# Fitting a minibinder to ketosteroid isomerase

An aspartate stands out in this site on ketosteroid isomerase from Aliterella atlantica CENA595: an acidic loop residue among largely hydrophobic neighbours. A 64-residue minibinder meets the site with three helices and a phenylalanine-rich tail.

Target sequence: MSQAAQKAAISQYYASLAAMDRDGWLEVLAADAVIYDPVGKPPLRVQENSPKFFDLLSRFYKQFAIVQDYVFIVGQKAAVKWTMRVVAINERTAKAEGISVFEFDKQGKIALIESYWDEASIKGQLAG

Starting binder: QEEEDLTAEEKKEAVKSMIQDAMDIYAGDDDIEEFLKILKKELEDADEDEIEYLYRIYNFFFFF

In silico complex, binder last:
């Protein structure tokens, strides 16, 4: 799989989250994909719970965007430095940055995501 | 670690706490508060498999 196709899959992953687009999100994920976000918490298994995940996103966030600041690809893995901006439905805002590692399967689908960031910082900003 | 050793009841209490944190954050928004009450009811009625599922969802990418 080309690096251009890998970058497109990562971009679609983040764009689908921002658009609350479950179908676009699933299209780039392996059926058995596992997402650690952040690392240290229990993973999301894509096959088990994606409808509920998007329902919750739409209920709490007015605007949710992740911008890819840097993308580095080696073999079937990518490291992405990102900035995230959130506007909660109560109009409070938060900003965070982090690094995510993506692993692709042989079919070019994202099979594993491991995200490194401080989730507590976002919670503090949204609380006041 | 901590999740690997938690019982279904401990996971249920963790999810209750996360929902309560969200209620505190979104206090005054009637639509969100009503939705959170529905989620609490769903948790109260959940079996062990559903509790595990909700525990994973509420720990994933949600900041409340």
């Amino acid at each position: 799989m080309s690096q251009a196709a890998q970058k497109a899959a990562i971009s679609q992953y983040y764009a689908s989250l921002a658009a609350m687009d479950r179908d676009g999100w699933l299209e780039v994920l392996a059926a058995d994909a596992v997402i650690y976000d952040p690392v240290g918490k229990p993973p999301l298994r894509v096959q088990e719970n994606s409808p509920k995940f998007f329902d919750l996103l739409s209920r709490f966030y007015k605007q949710f965007a992740i911008v890819q600041d840097y993308v580095f690809i080696v073999g079937q893995k990518a490291a992405v430095k990102w900035t995230m901006r959130v506007v909660a439905i109560n109009e409070r805002t938060a900003k965070a940055e982090g690094i995510s590692v993506f692993e692709f399967d042989k079919q070019g689908k994202i099979a594993l995501i491991e995200s490194y960031w401080d989730e507590a910082s976002i919670k503090g900003q949204l609380a006041g | 670690q901590e999740e690997e050793d938690l019982t279904a009841e401990e996971k249920k209490e963790a999810v209750k706490s996360m929902i309560q944190d969200a209620m505190d954050i979104y206090a005054g928004d009637d639509d969100i508060e009503e939705f959170l009450k529905i989620l609490k009811k769903e948790l109260e009625d959940a079996d062990e498999d559903e509790i595990e599922y909700l525990y994973r969802i509420y720990n994933f990418f949600f900041f409340f």

All structures and outcomes here are computed predictions, unconfirmed by experiment. Each trial makes one or two swaps in the baseline, the best binder so far, and is judged against it.

## Trial 1: F63I

In the binder's tail, F63 rests against the target's Y61, W117, E119, I122, K123 and L126. In silico, F63I should raise affinity greatly, and it enters the baseline. The isoleucine lies against target F53, L56 and L57, with a backbone hydrogen bond to Y61. The gain may owe more to a reseated tail than to isoleucine itself.

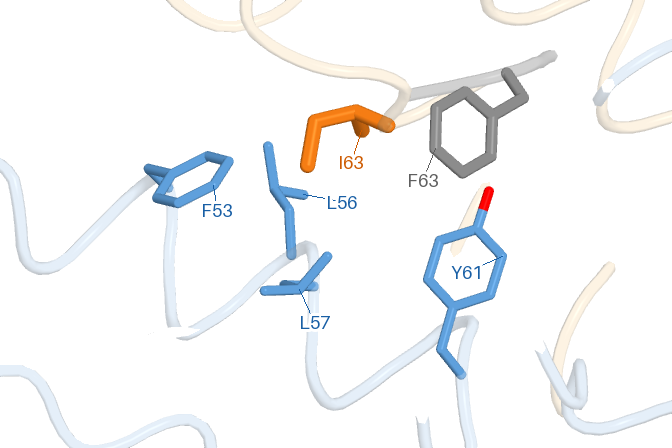
F63I by target F53, L56, L57 and Y61, with the old binder overlaid on the new pose, the old side chain gray, the new orange and target residues blue. The close-ups each come from a single predicted structure, whose polar contacts are dashed; the text counts only contacts that most of the models share.

## Trial 2: E42P+Y53F

Binder E42, in helix 2, forms a salt bridge with target K52. Binder Y53, in helix 3, touches target N49 and K52 and hydrogen-bonds to the N49 backbone. As modelled, the pair renders the binder far less sticky and is dropped. No reliable pose emerges. Proline may disrupt helix 2, but the lost charge or hydroxyl could also matter.

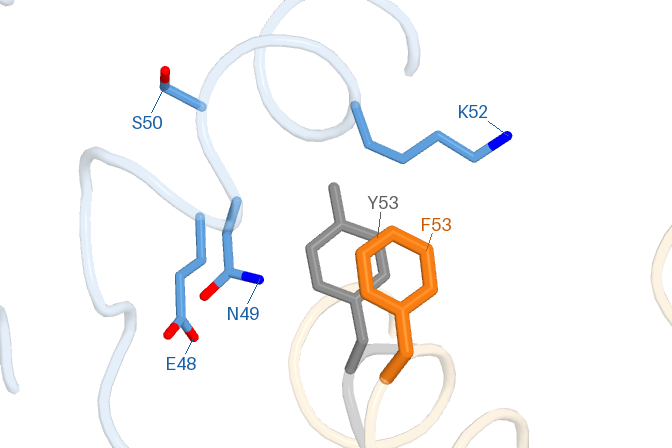
Y53F with target E48, N49, S50 and K52.

## Trial 3: E3W+D31Q

E3, in the binder's opening loop, touches target P42, while D31 in helix 2 has no stable partner. Given these swaps, the model expects improved binding, and both are kept. W3 spreads across target K41, P42 and P43, and Q31 stays unengaged. Aromatic rings stack well on proline, making tryptophan the likelier contributor, though neither swap is tested alone.

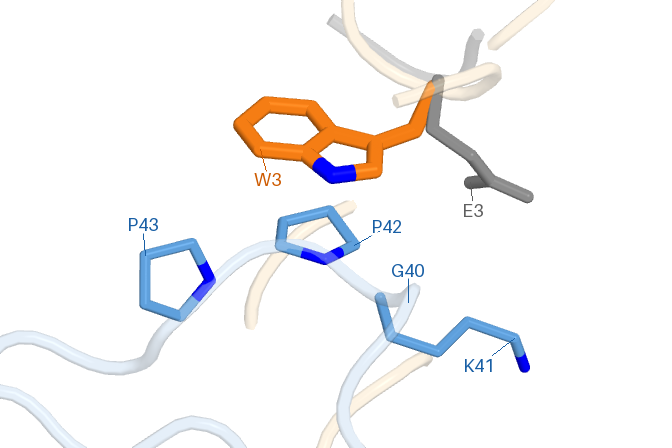
E3W beside target G40, K41, P42 and P43.

## Trial 4: Q1F+R56A

The binder's terminal Q1 grazes target G40. Its R56, in helix 3, lies on target P42 and hydrogen-bonds to the P43 backbone, near the like-charged R45. With both swaps, the binder is predicted to bind more loosely, so the baseline stands. F1 reaches target V39 and G40, but A56 only brushes the prolines. Losing arginine's contacts may outweigh any relief from repulsion.

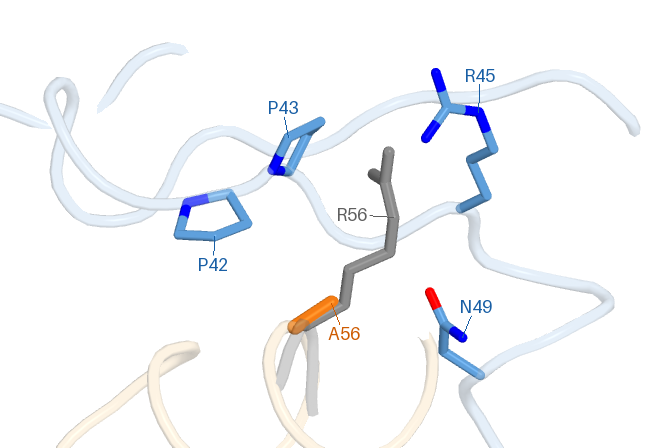
R56A with target P42, P43, R45 and N49.

## Trial 5: Y26F+F61I

Y26, in binder helix 1, contacts target F60, I89 and N90. The tail's F61 nestles among target L17, F53, L57, F64 and M84, its backbone bonded to that of D37. By computation, these swaps should lower affinity sharply, and neither is kept. F26 retains its neighbours, whereas I61 moves to target F53, L56, L57 and Y61. The vacated hydrophobic pocket is the probable cost.

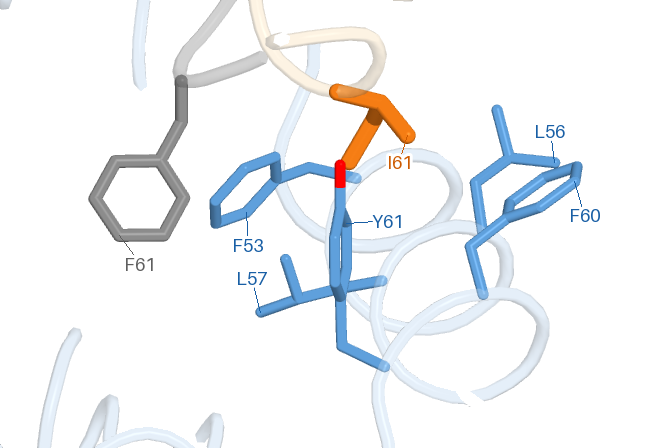
F61I by target F53, L56, L57, F60 and Y61, with the old binder overlaid on the new pose.

## Trial 6: I25V+L36F

I25 in binder helix 1 touches target A127, and L36 in helix 2 touches target F60. In the prediction, the pair makes the binder less sticky and is set aside. V25 scarcely reaches A127, F36 has no lasting contact, and the pose shifts, carrying binder Y26 over to target L126 and A127. The helices' seating may depend on side-chain size here.

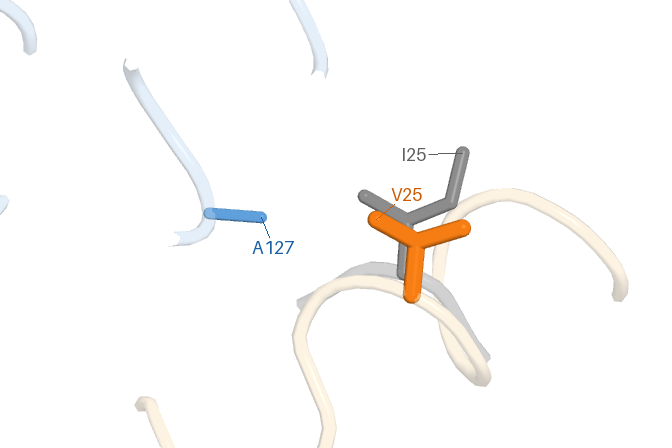
I25V near target A127, with the old binder overlaid on the new pose.

## Trial 7: I57V+I63F

I57, in binder helix 3, meets target N49, K52 and F53, while binder I63 now meets target F53, L56, F60 and Y61. Given this pair, the model expects roughly unaltered binding, and the baseline stays. V57 keeps the same partners, and F63 contacts target L56, L57 and Y61. The restored phenylalanine sits near isoleucine's place, suggesting that this tail arrangement accepts either.

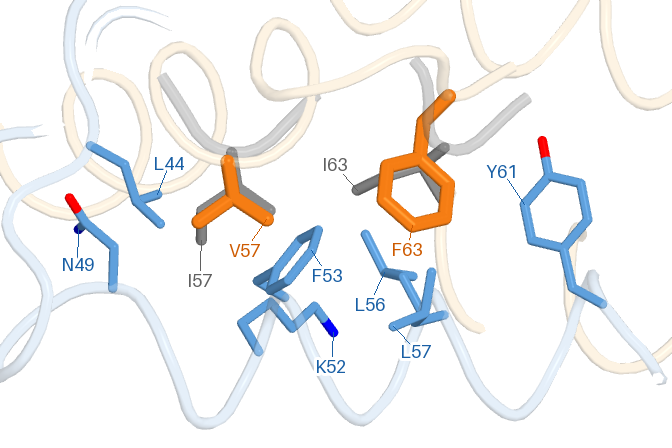
I57V+I63F with target L44, N49, K52, F53, L56, L57 and Y61.

## Trial 8: R56V+F60K

Binder R56 engages target P42 and P43, and the tail's F60 lies against target I35, D37, L44 and F53. Once both are swapped, the binder is predicted to hold much more loosely, and the variant is discarded. V56 touches target L44. K60 hydrogen-bonds to the target's D37 backbone but loses I35, and binder F61 loses its own bond to D37. A charge probably suits this greasy spot poorly.

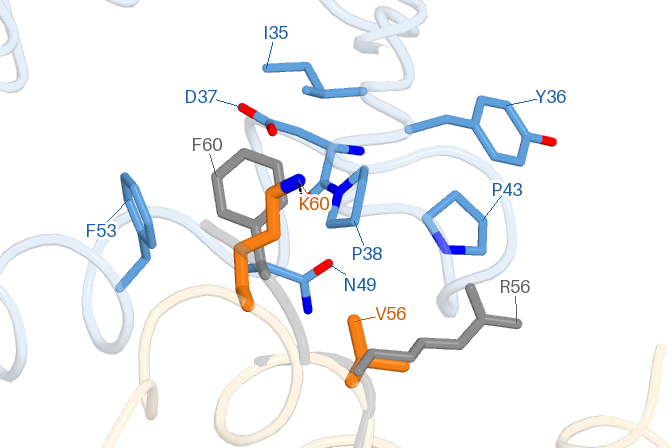
R56V+F60K with target I35, Y36, D37, P38, P43, N49 and F53.

## Trial 9: E42L+Y53H

Binder E42 pairs with target K52, and binder Y53 leans on target N49 and K52. In silico, these swaps should cut affinity greatly, leaving the baseline in place. H53 hydrogen-bonds to N49, but L42 finds no steady partner and binder L39 leaves target L56. The missing salt bridge is a plausible cause, though histidine may contribute.

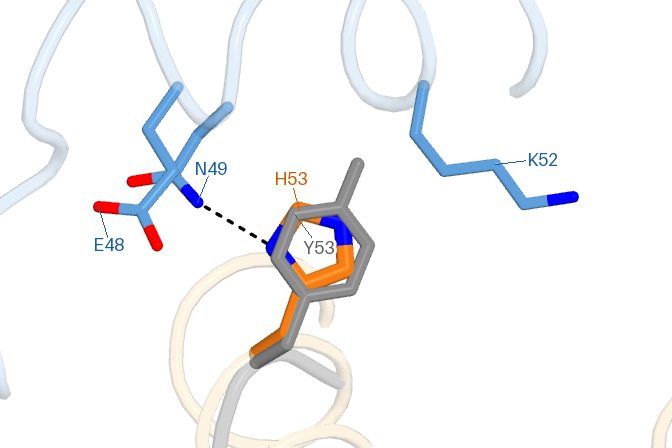
Y53H beside target E48, N49 and K52.

## Trial 10: F35M+I57V

F35, in binder helix 2, covers target L56, R59 and F60, while binder I57 meets target N49, K52 and F53. The modelled binder comes out about as sticky as before, and neither swap is retained. M35 holds R59 and F60, and V57 keeps its neighbours. Both positions seem to tolerate a smaller hydrophobic side chain.

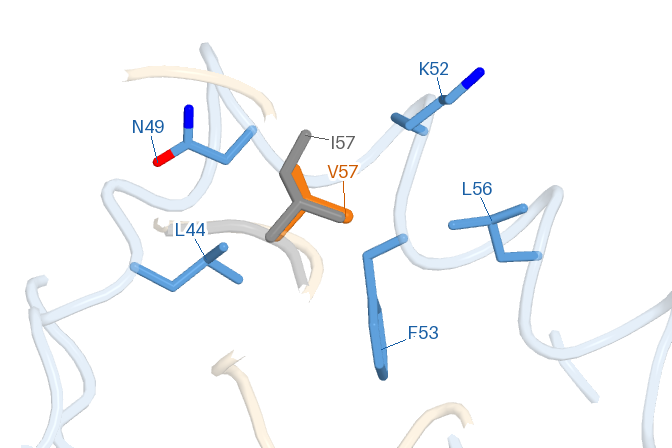
I57V with target L44, N49, K52, F53 and L56.

## Trial 11: I25W+I57L

Binder I25 sits on target A127, and binder I57 on target N49, K52 and F53. Given these swaps, the model expects greatly diminished binding, and the baseline holds. The binder cannot be placed with confidence, so contacts offer no explanation. Tryptophan's bulk or leucine's different branching might spoil the fit.

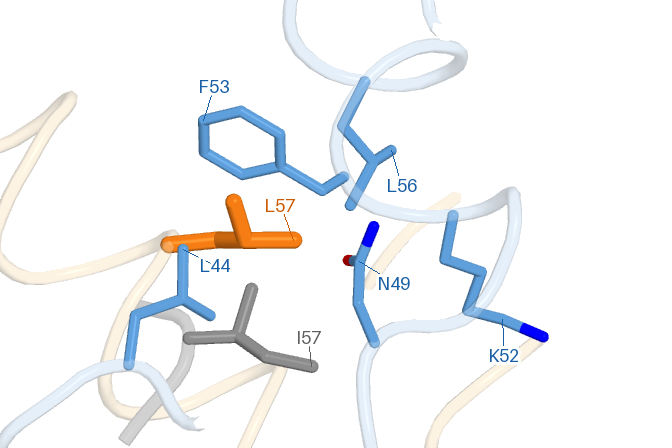
I57L with target L44, N49, K52, F53 and L56.

## Trial 12: L54M+R56N

In binder helix 3, L54 skims target K52 and R56 engages target P42 and P43. With both replaced, the binder is predicted to bind much as before, and the baseline is unchanged. M54 makes no stable contact, and N56 keeps P42. Binder Y58 and N59 gain contacts, perhaps offsetting losses that include the E42 salt bridge, which appears dispensable here.

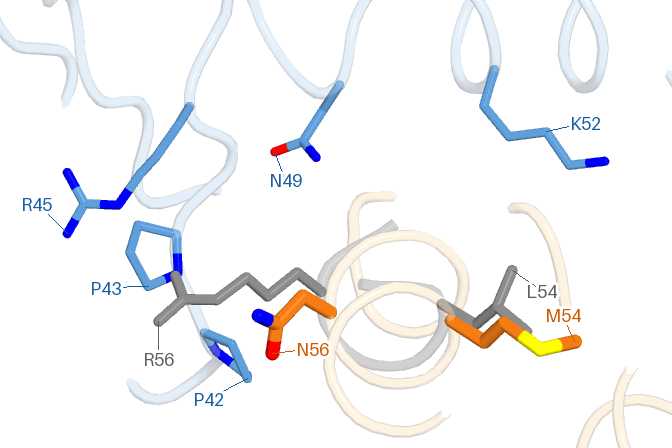
L54M+R56N with target P42, P43, R45, N49 and K52.

## Trial 13: I57V+F60K

Binder I57 and F60 both touch target F53, the latter also reaching target I35, D37 and L44. By computation, the pair should lower affinity steeply, and it is rejected. V57 keeps its contacts. K60 forms a salt bridge with target D37, yet binder F61 loses target L57 and F64. The ion pair apparently cannot replace the ring's packing.

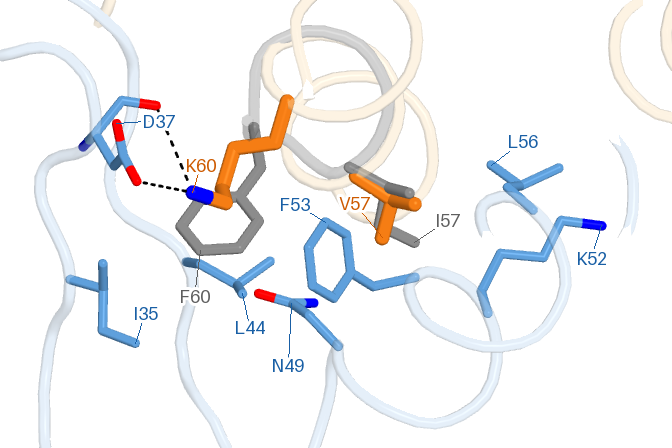
I57V+F60K with target I35, D37, L44, N49, K52, F53 and L56.

## Trial 14: F60K

Only binder F60 changes, at its seat against target I35, D37, L44 and F53. In the model, lysine renders the binder far less sticky, so phenylalanine stays. K60 loses I35, and binder F61 loses target F64 and its backbone bond to D37. This swap suffices for a large loss, probably because it buries a charge and unsettles the tail.

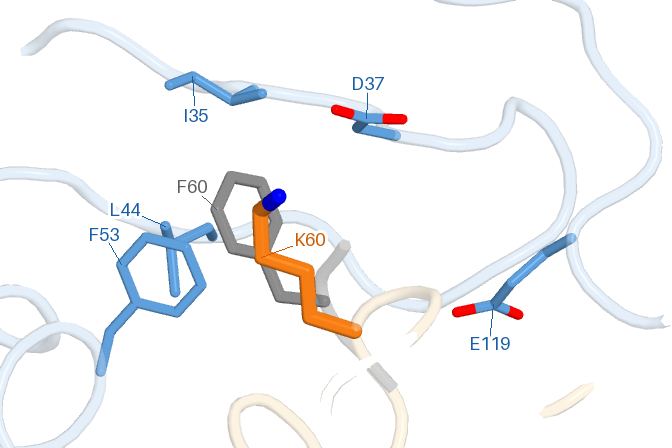
F60K with target I35, D37, L44, F53 and E119.

## Trial 15: F61I+I63P

Binder F61 occupies the pocket by target L17 and M84, while binder I63 touches target F53, L56 and F60 and bonds through its backbone to Y61. Given both swaps, the model expects much weaker binding, and neither is adopted. I61 takes roughly the former place of I63, and P63 touches only target E119. As in trial 5, the tail seems to slip out of register.

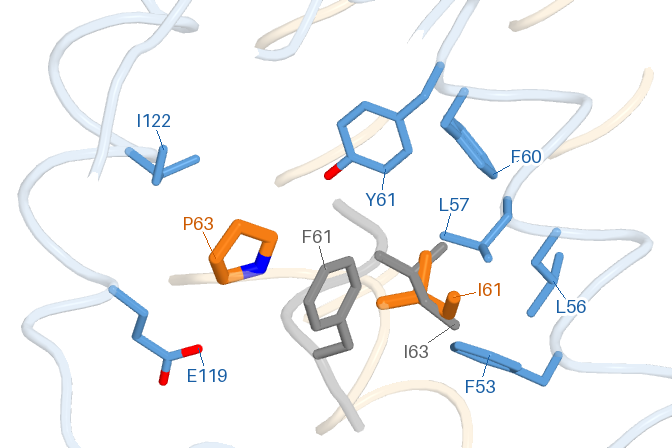
F61I+I63P by target F53, L56, L57, F60, Y61, E119 and I122, with the old binder overlaid on the new pose.

## Trial 16: I32G+Y53N

I32, in binder helix 2, contacts target F60 and I89, and binder Y53 rests on target N49 and K52. With these swaps, the binder is predicted to bind far more tightly, and both join the baseline. G32 hardly reaches its neighbours, while N53 hydrogen-bonds to target R45, E48 and N49. Binder I25 gains target L126, and binder F60 gains target W25. A compact amide may suit this polar patch, and glycine may allow closer seating, but their shares cannot be separated.

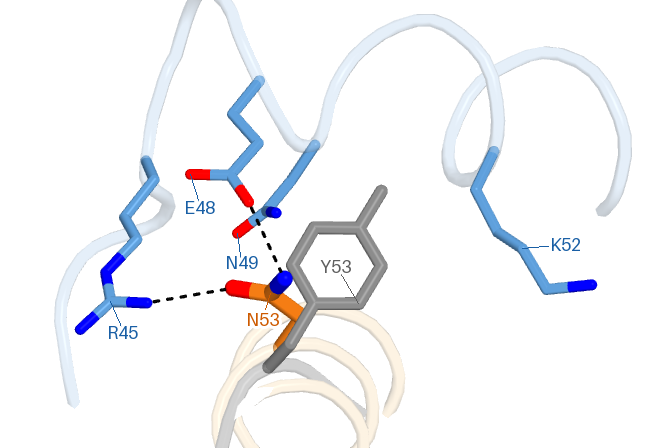
Y53N with target R45, E48, N49 and K52.

## The design with E3W+D31Q+I32G+Y53N+F63I

The trial 16 binder is the best overall, with a confidently modelled interface and far better predicted binding than the start.

Final binder: QEWEDLTAEEKKEAVKSMIQDAMDIYAGDDQGEEFLKILKKELEDADEDEIENLYRIYNFFFIF

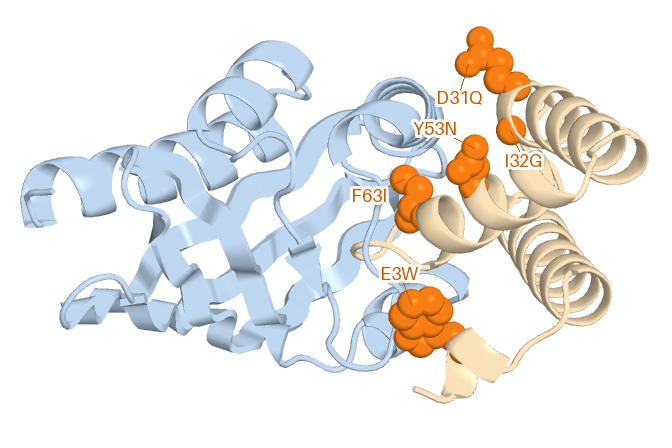
The final complex, with the target pale blue, the binder pale orange and side chains changed from the start as orange spheres.

## What this target wants from a binder

The predictions favor a hydrophobic tail that keeps its register. Binder F60 lies by target I35 and D37, F61 fills the pocket by target L17 and M84, and F62 meets target Y61 and W117. Binder position 63 does well with isoleucine, although phenylalanine is later tolerated alongside I57V.

Around this core, binder I25, Y26, F35, L36 and I57 supply nonpolar packing, with methionine accepted at 35 and valine at 57. On the evidence of paired swaps, the predictions also favor tryptophan at 3 over the target's prolines, and asparagine at 53, facing the polar patch, together with glycine at 32.

They most clearly disfavor lysine at binder position 60, despite the nearby aspartate. Variants that shrink F61, resize I25, replace E42, cut R56 to alanine or valine, or introduce proline also fare worse, though each carries a second swap that may share the blame.